Designing an antibody Fv against Haloarcula marismortui SRP19

The starting design was an antibody Fv, a paired heavy-chain and light-chain variable domain, and it had no reliably predicted position on its target, the signal recognition particle 19 kDa protein of Haloarcula marismortui. All structures and effects on binding described here were computed, not measured.

Target sequence: MVENVIWPAALDANRSRSDGRRVSLDLAVENPTVDEIAKAVQQVGYDAVIERDKTYPREYEGRGRVVVKDADDATKSDLLGAVAAYMQALRE

Starting design: VH: QVQLVQSGAEVKKPGASVKVSCKAFGYTFTDSLVHWVRQAPGQGLEWVGWIDPETGNTRYAQKFQGRVTMTRDTSISTAYMELSRLRSDDTAVYYCARNDLLSGPYFDSWGQGTMVTVSS VL: DIQMTQSPSSVSASVGDRVTIACQASQYISSFLNWYQQRPGKAPQLLIYKASRLASGVPSRFSGSGSGTDFTLTINSLQPEDFATYYCQQAYDPLSTFGGGTKLEIK

In silico complex, binder last:
């Protein structure tokens, strides 16, 4: 089974692409949390599982990650773009 | 079992305001967005906006920006939509709806609708 | 805003027919499209989500397909209860939009 995993670094305006950001800066947010990411994933249309004990390889402190269930119908890039847009909207 | 119960029908004159309520039952009110969708007689569905009951944050369709205000009272699990400076083309059934977080990204829980009639 | 265009606006069909309804987005929305059925005097009900996934309790004669900008709802072997209006809705942009609807009438 292929799982789509979203790390906070992927959406983080405070990270360079070489440090793990996977969306453009105009879609990124500062200091994204796994709770915000999971909420956005649900609003895009997928079940989300938070794994709070996971640490992104290039970070010292663990911020967790979000596992996106049944996302076979979208590319990782499409998923990240939609999730980023919803996170920005949910923040206002 | 999730249920959304809306306030009763309203008749208003042009220029007035209307406030529609939507009381939630059977789920934790602050765990999902409440959407508002309207439907003019014989017409299609039109998304008005949503409110996040946890934070009070809102998003509105551009068409309604400046005329709509969505609020909530978490102590009674109730969302509100207020539309001001009413015009005859605001005559519609107004629905509230929410996503079931465990079932996916759809509006499977809709209120019964509130008819708002704007007439001179 | 992303504009959603449905075609046709209405269709007449007989019980047992196969009906196809189209929905086109004004820009790329991946597979983030939902279909709703609305019977007269009732609130809408979800039929299909994420372009092709049937909602709970929806008969298998309903199917959805498409990705990107072009989407299709198909009803195989039309039943009397299927005479309703069908709406598509994009869920890619948080500023959600509906198509104009397709009314399915008995011939």
């Amino acid at each position: 089974m292929v799982e789509n995993v979203i790390w906070p670094a992927a959406l983080d305006a405070n990270r360079s692409r070489s440090d793990g950001r996977r969306v453009s800066l105009d879609l990124a947010v500062e200091n994204p949390t796994v709770d915000e990411i999971a909420k956005a994933v649900q609003q895009v249309g997928y079940d989300a599982v938070i794994e709070r004990d996971k640490t992104y390889p290039r970070e010292y402190e663990g911020r967790g990650r979000v596992v996106v269930k049944d996302a076979d119908d979208a590319t990782k890039s499409d998923l990240l773009g939609a999730v980023a847009a919803y996170m920005q909207a949910l923040r206002e | 079992q999730v249920q959304l119960v809306q306030s009763g029908a309203e008749v208003k004159k042009p220029g007035a305001s209307v406030k529609v309520s939507c009381k939630a039952f059977g789920y934790t009110f602050t765990d999902s967005l409440v959407h508002w969708v309207r439907q003019a007689p014989g017409q299609g569905l039109e998304w008005v906006g949503w409110i996040d009951p946890e934070t009070g944050n809102t998003r509105y369709a551009q068409k309604f920006q400046g005329r709509v205000t969505m609020t909530r009272d978490t102590s009674i699990s109730t969302a509100y939509m207020e539309l001001s400076r009413l015009r005859s083309d605001d005559t519609a059934v107004y629905y509230c709806a929410r996503n079931d977080l465990l079932s996916g990204p759809y509006f499977d829980s809709w209120g019964q609708g509130t008819m708002v009639t704007v007439s001179s | 805003d992303i504009q959603m265009t449905q075609s046709p606006s209405s269709v007449s069909a007989s019980v047992g027919d196969r009906v196809t309804i189209a929905c086109q987005a004004s820009q790329y929305i991946s597979s983030f499209l939902n279909w709703y059925q609305q019977r007269p005097g009732k609130a809408p009900q979800l039929l299909i989500y994420k372009a092709s996934r049937l909602a709970s309790g929806v008969p298998s004669r309903f199917s959805g397909s498409g990705s990107g900008t072009d989407f299709t709802l198909t009803i195989n072997s039309l039943q009397p209860e299927d005479f309703a209006t069908y709406y598509c809705q994009q869920a890619y942009d948080p500023l959600s939009t509906f198509g104009g609807g397709t009314k399915l009438e008995i011939k």

Residues were numbered sequentially along each chain, not by an antibody scheme. Each variant was built on the baseline, meaning the best design up to that point, and compared with it.

The first variant, heavy-chain p.Leu101Arg in CDR-H3, scored far above the starting design and became the baseline. The Fv now had a defined position, although the arginine only grazed target Gln42. A long, charged side chain may have suited this polar patch better than a hydrophobic one, but so slight a contact did not explain the size of the gain.

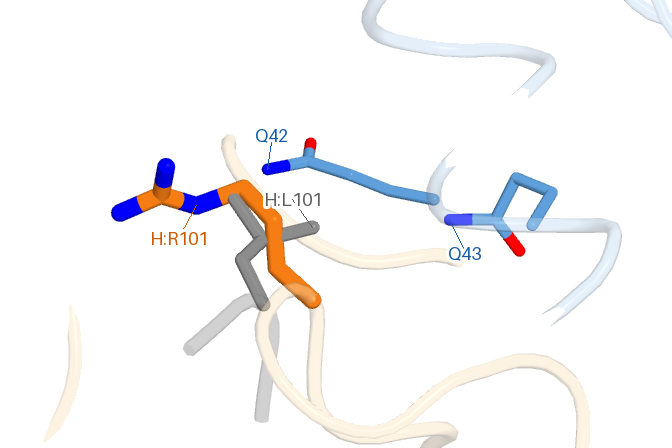
Heavy-chain p.Leu101Arg is shown with target Gln42 and Gln43, with the old side chain in gray, the new one in orange and target residues in blue. Only one of the repeated predictions is pictured each time, with dashes for its possible hydrogen bonds; the description keeps to bonds found in a majority of the models.

Light-chain p.Phe32Asn, in CDR-L1, was expected to reduce affinity greatly and was set aside. The phenylalanine had rested against target Val44, Tyr46 and Ala82, and with asparagine the Fv could no longer be placed reliably. A small, polar amide was probably a poor substitute for an aromatic ring on this hydrophobic surface.

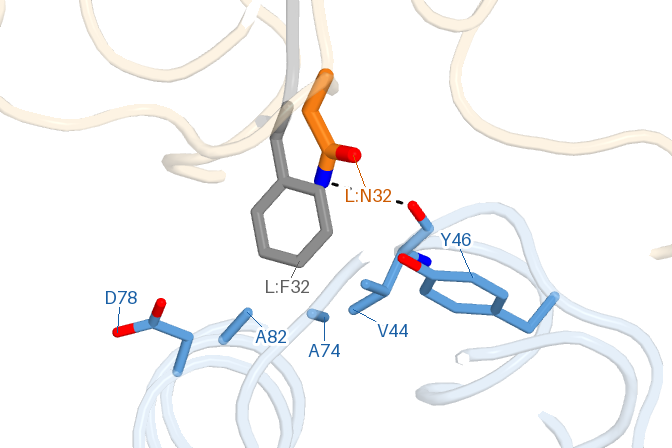
Light-chain p.Phe32Asn is shown with target Val44, Tyr46, Ala74, Asp78 and Ala82.

With heavy-chain p.Asp52Tyr in CDR-H2, the design ranked lower, so the aspartate stayed. It had formed a salt bridge with target Lys39, whereas tyrosine lay against target Lys39 and Leu90. Heavy-chain Glu54 also lost its salt bridge to that lysine. New backbone hydrogen bonds, from heavy-chain Asp31 and Gly104 to target Lys39 and Gln42 respectively, apparently did not make up for the two charge pairs in this setting.

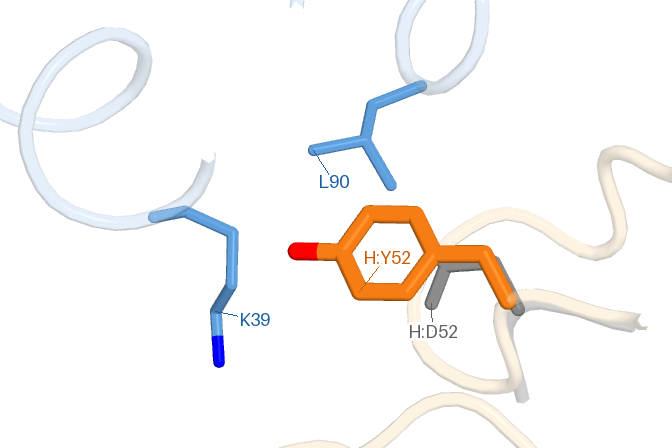
Heavy-chain p.Asp52Tyr is shown with target Lys39 and Leu90.

A variant combining heavy-chain p.Trp50Met in CDR-H2 with light-chain p.Arg53Leu in CDR-L2 scored far below the baseline, and neither mutation was kept. The tryptophan had covered target Ala89 and Leu90, while the arginine had made a salt bridge with target Asp73 and a hydrogen bond to the backbone of target Asp70. No convincing arrangement of the complex remained. Methionine lacked the broad ring and leucine the charge, so either loss, or both, could have been responsible.

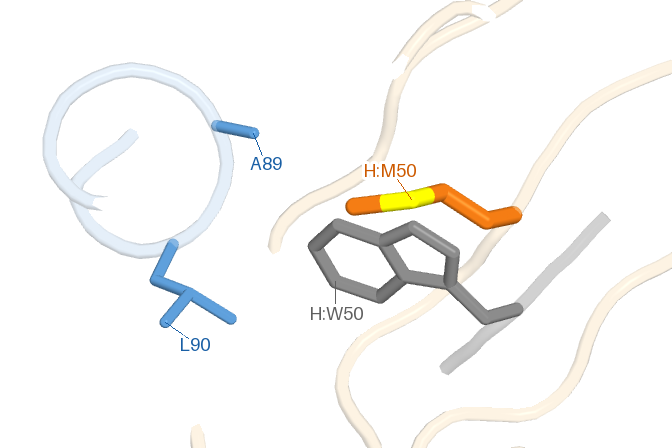
Heavy-chain p.Trp50Met is shown with target Ala89 and Leu90.

Heavy-chain p.Leu102Asn in CDR-H3 and light-chain p.Ala91Glu in CDR-L3 were together expected to enhance affinity, and both entered the baseline. Their own contacts changed little. The leucine had brushed target Gln42 and Asp47, and the asparagine brushed only Asp47, while light-chain residue 91 kept its backbone hydrogen bond to target Tyr86.

Elsewhere, heavy-chain Arg101 settled against target Gly45, and light-chain Lys50 gained a hydrogen bond to the backbone of target Val44. Heavy-chain Asn99 and Pro105 gave up contacts with target Gln43, and the proline also left target Val44. The benefit may have come from this rearrangement, but it could not be assigned to either mutation alone.

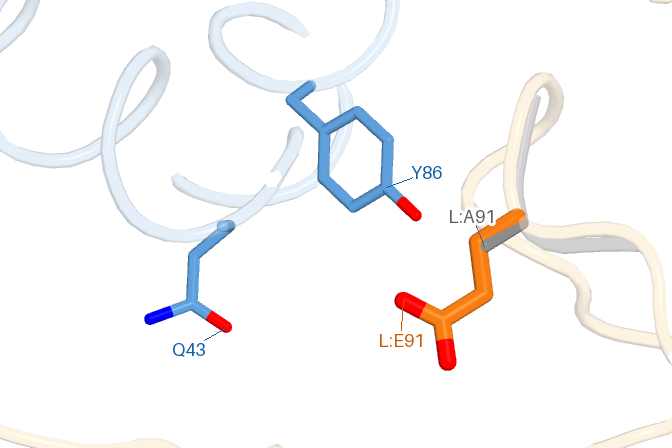
Light-chain p.Ala91Glu is shown with target Gln43 and Tyr86.

The reversion, heavy-chain p.Arg101Leu, ranked far lower and was discarded. Arginine had lain against target Gln42 and Gly45 and made a hydrogen bond to the Gln42 backbone. Leucine had no side-chain donor for such a bond, and the placement of the Fv became uncertain again. The design thus still appeared to depend on the arginine.

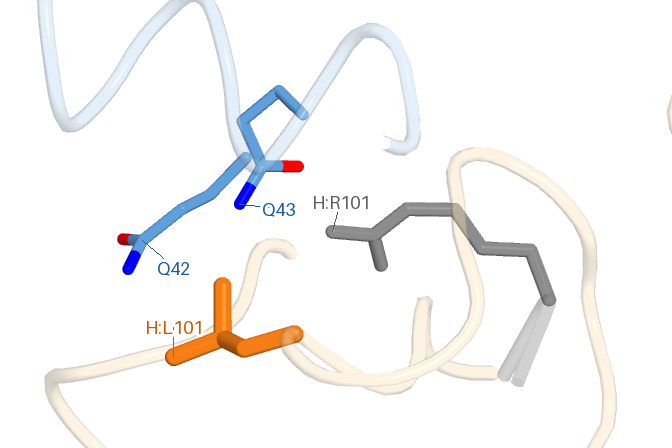
Heavy-chain p.Arg101Leu is shown with target Gln42 and Gln43, the old binder overlaid on the new pose.

Pairing heavy-chain p.Arg101Ile with light-chain p.Tyr92Asn in CDR-L3 gave a variant that scored far below the baseline and was dropped. The mutations removed both the arginine that had engaged target Gln42 and Gly45 and a ring that had leaned on target Ala82. No dependable model of the complex emerged, and this variant could not separate the two effects.

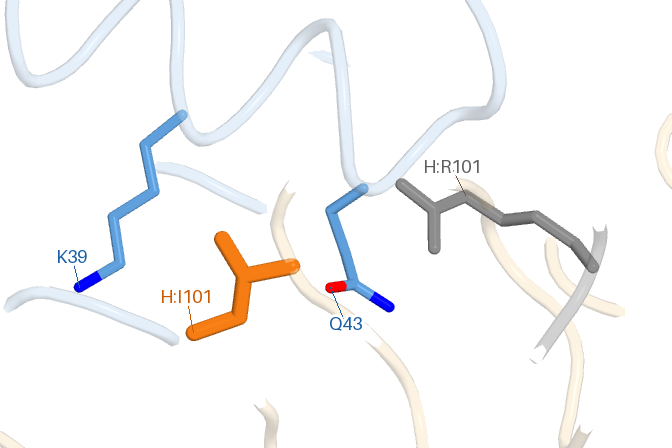
Heavy-chain p.Arg101Ile is shown with target Lys39 and Gln43, the old binder overlaid on the new pose.

On its own, heavy-chain p.Arg101Ile was expected to reduce affinity sharply, and arginine was retained. Isoleucine still touched target Gln42, but the backbone hydrogen bond and the contact with target Gly45 were gone. Light-chain Arg53 also lost its salt bridge to target Asp72. This mutation was therefore enough to cause a large drop, which left the effect of light-chain p.Tyr92Asn unresolved. Leucine and isoleucine together suggested that hydrophobic bulk could not replace the reach and polar tip of arginine.

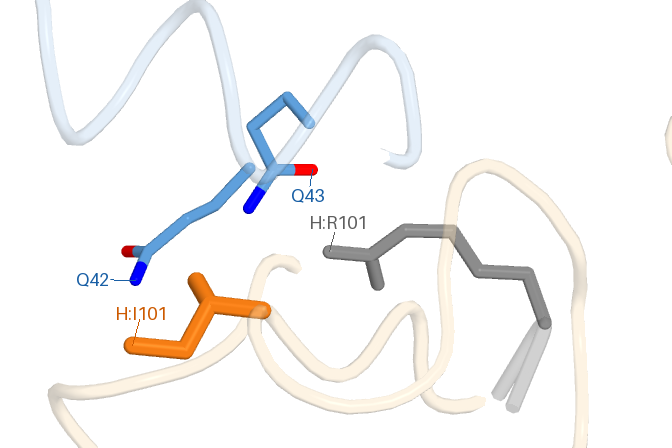
Heavy-chain p.Arg101Ile is shown with target Gln42 and Gln43, the old binder overlaid on the new pose.

When heavy-chain p.Asp52Tyr was made on the updated baseline, it ranked about level and was not adopted. Tyrosine contacted target Leu90, and both salt bridges from heavy-chain positions 52 and 54 to target Lys39 disappeared again. Heavy-chain Leu33 and Trp50 also lost touch with that leucine. This time, however, heavy-chain Asp31 formed a salt bridge with the lysine. The replacement charge pair may explain why a mutation that had been costly on one baseline was tolerated on another.

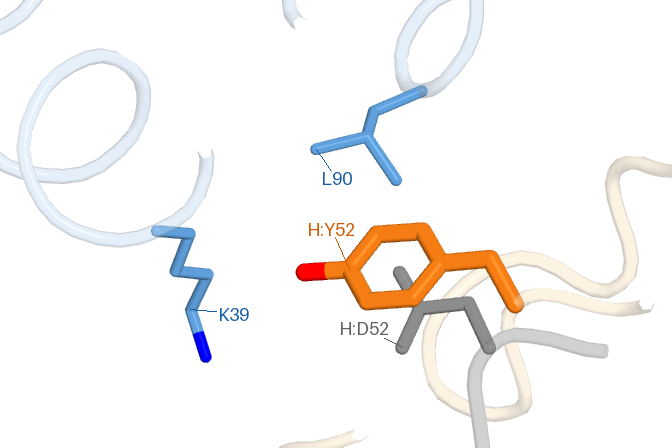
Heavy-chain p.Asp52Tyr is shown beside target Lys39 and Leu90.

Light-chain p.Phe32Ile scored far below the baseline and was rejected. Phenylalanine had spanned target Val44, Tyr46, Ala74 and Ala82, whereas the isoleucine variant found no well-defined position. Since a polar and an aliphatic replacement had both fared badly, this patch seemed to call for the size and flat shape of the ring as well as its hydrophobicity.

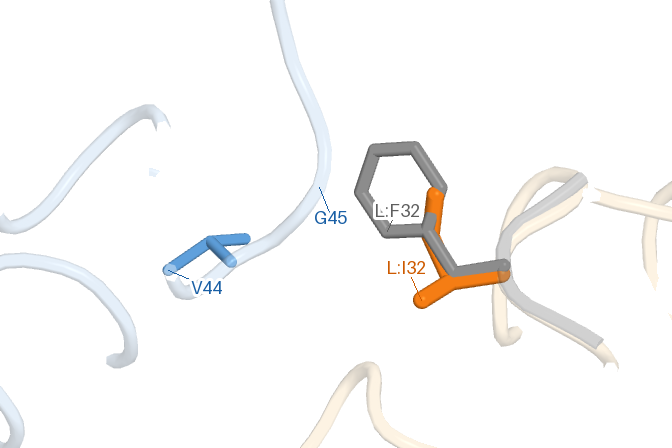
Light-chain p.Phe32Ile is shown with target Val44 and Gly45, the old binder overlaid on the new pose.

In CDR-L3, light-chain p.Asp93Val was expected to reduce affinity, and the baseline stood. Both residues made only glancing contact with target Tyr86, so the site itself offered no explanation. Farther away, heavy-chain Arg101 lost its packing against target Gln42 and Gly45 and came close to target Lys39. The cost may have been indirect, arising from a shift that brought two positive charges together and loosened the arginine's earlier contacts.

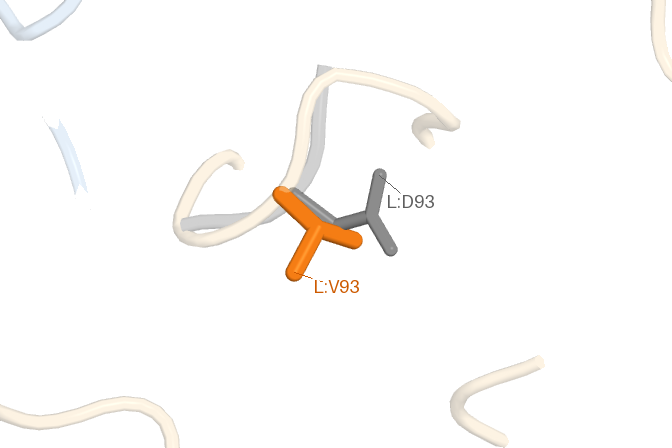
Light-chain p.Asp93Val is shown, with no target residue near enough to be drawn.

The variant carrying light-chain p.Lys50Asn in CDR-L2 and light-chain p.Pro94Trp in CDR-L3 ranked far lower, and both mutations were discarded. The lysine had lain along target Gly45 and Tyr46 and hydrogen-bonded to the backbone of target Val44. The proline had fitted against Ala85, Tyr86 and Ala89 on a target helix. With both replaced, the docking was uncertain. Asparagine may have been too short, or tryptophan too bulky, but neither was tested alone.

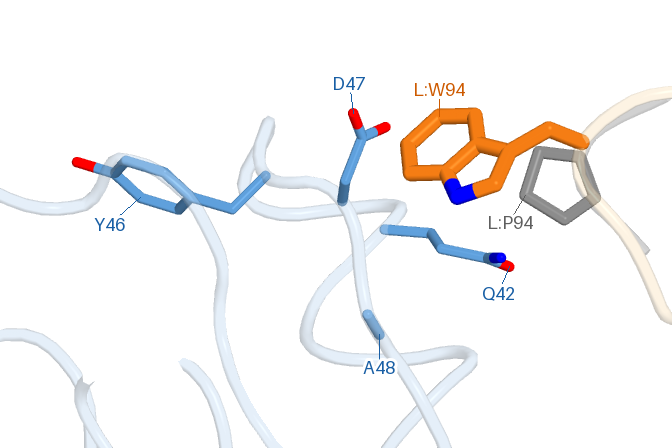
Light-chain p.Pro94Trp is shown with target Gln42, Tyr46, Asp47 and Ala48, the old binder overlaid on the new pose.

Light-chain p.Glu91Ser scored far below the baseline, so glutamate remained. The hydrogen bond to target Tyr86 survived, as it used the binder's backbone. Elsewhere, despite some new contacts, heavy-chain Leu33 parted from target Leu90, heavy-chain Arg101 from target Gly45, and light-chain Ser31 from the backbone of target Asp73. Glutamate may have helped to position the surrounding loops, although its direct contact did not account for the result.

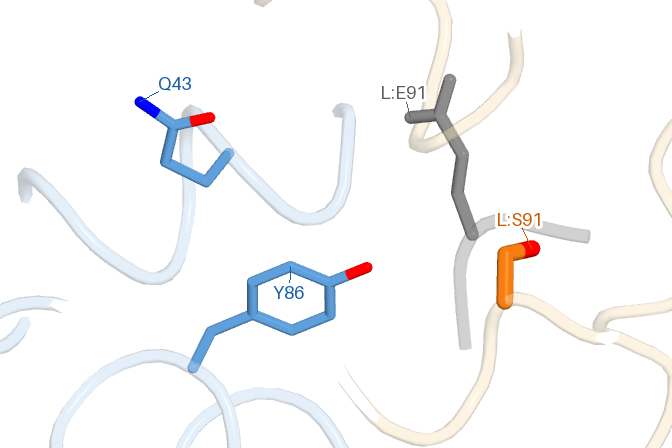
Light-chain p.Glu91Ser is shown with target Gln43 and Tyr86.

Light-chain p.Tyr92Phe left the expected affinity essentially unchanged and was not carried forward. Either ring rested on target Ala82, which suggested that the tyrosine hydroxyl contributed little. Heavy-chain Arg101 again approached target Lys39, this time with no net penalty, so that proximity alone was not a dependable guide to the outcome.

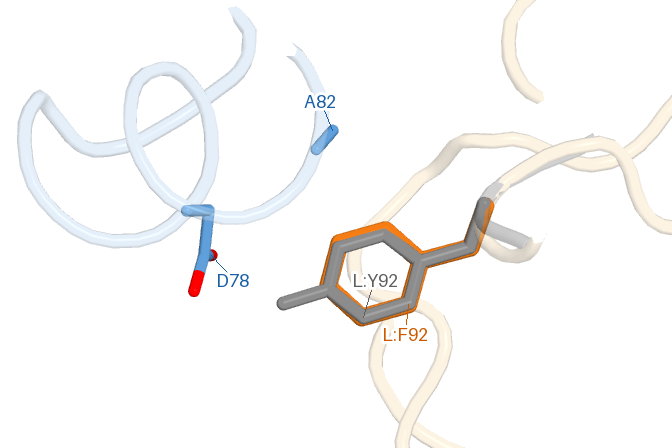
Light-chain p.Tyr92Phe is shown with target Asp78 and Ala82.

With heavy-chain p.Asn102Lys, the design ranked slightly higher and became the baseline. Asparagine had skimmed target Asp47, and lysine lightly touched both that residue and target Gln42, while heavy-chain Arg101 ceased to lie against target Gln42 and Gly45. A positive charge near the aspartate may have helped, but no salt bridge appeared, and the contacts did not clearly explain the small gain.

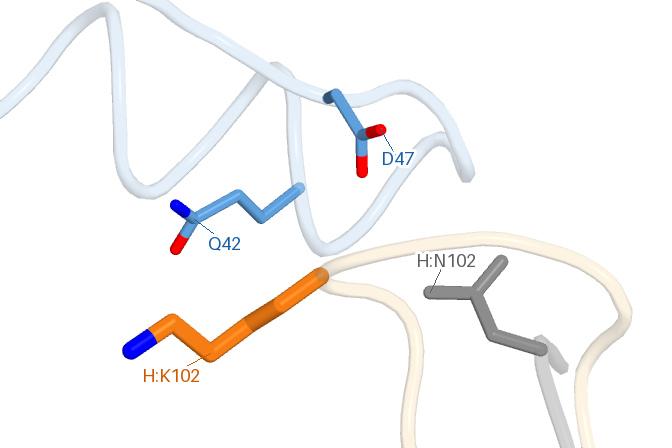
Heavy-chain p.Asn102Lys is shown with target Gln42 and Asp47, the old binder overlaid on the new pose.

This variant was the best overall, carrying heavy-chain p.Leu101Arg and p.Leu102Lys and light-chain p.Ala91Glu relative to the start. It scored far above the starting design, and its interface was predicted with moderate confidence.

Final design: VH: QVQLVQSGAEVKKPGASVKVSCKAFGYTFTDSLVHWVRQAPGQGLEWVGWIDPETGNTRYAQKFQGRVTMTRDTSISTAYMELSRLRSDDTAVYYCARNDRKSGPYFDSWGQGTMVTVSS VL: DIQMTQSPSSVSASVGDRVTIACQASQYISSFLNWYQQRPGKAPQLLIYKASRLASGVPSRFSGSGSGTDFTLTINSLQPEDFATYYCQQEYDPLSTFGGGTKLEIK

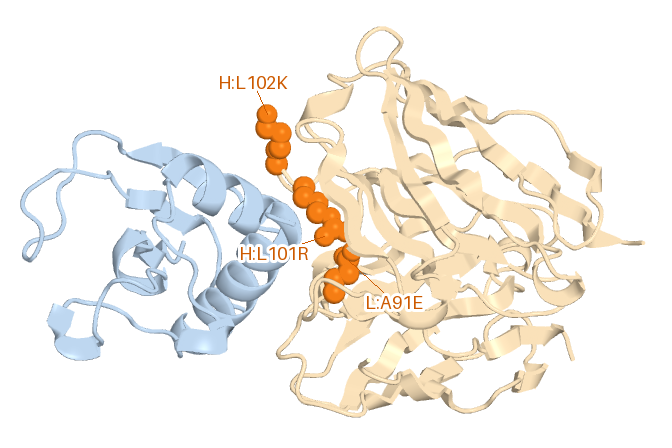
The whole final complex is shown with the target in pale blue, the binder in pale orange and the side chains that differ from the start as orange spheres.

The predictions most clearly favored arginine at heavy-chain 101, within hydrogen-bonding reach of the target backbone at Gln42 or Gln43, and phenylalanine at light-chain 32, covering target Val44, Tyr46, Ala74 and Ala82. They also preferred glutamate to serine at light-chain 91, aspartate to valine at light-chain 93 and, slightly, lysine to asparagine at heavy-chain 102. Either tyrosine or phenylalanine served at light-chain 92.

In the favored interface, nonpolar heavy-chain Leu33 and Trp50 and light-chain Pro94 met the target's helical face from Ala85 to Leu90. Complementary charges lay around them: heavy-chain Asp52 and Glu54 with target Lys39, heavy-chain Arg59 with target Glu92, and light-chain Arg53 with target Asp72 and Asp73. Light-chain Tyr28 and Ser30 hydrogen-bonded to target Asp78, and light-chain Lys50 to the backbone of target Val44. Most of these positions were changed only in pairs or not at all, so their individual importance remained uncertain. The changes the predictions argued against most directly were putting an aliphatic residue at heavy-chain 101, removing the ring at light-chain 32 and making the tested neutral replacements at light-chain 91 and 93. More tentatively, they disfavored leaving target Lys39 without an acidic partner.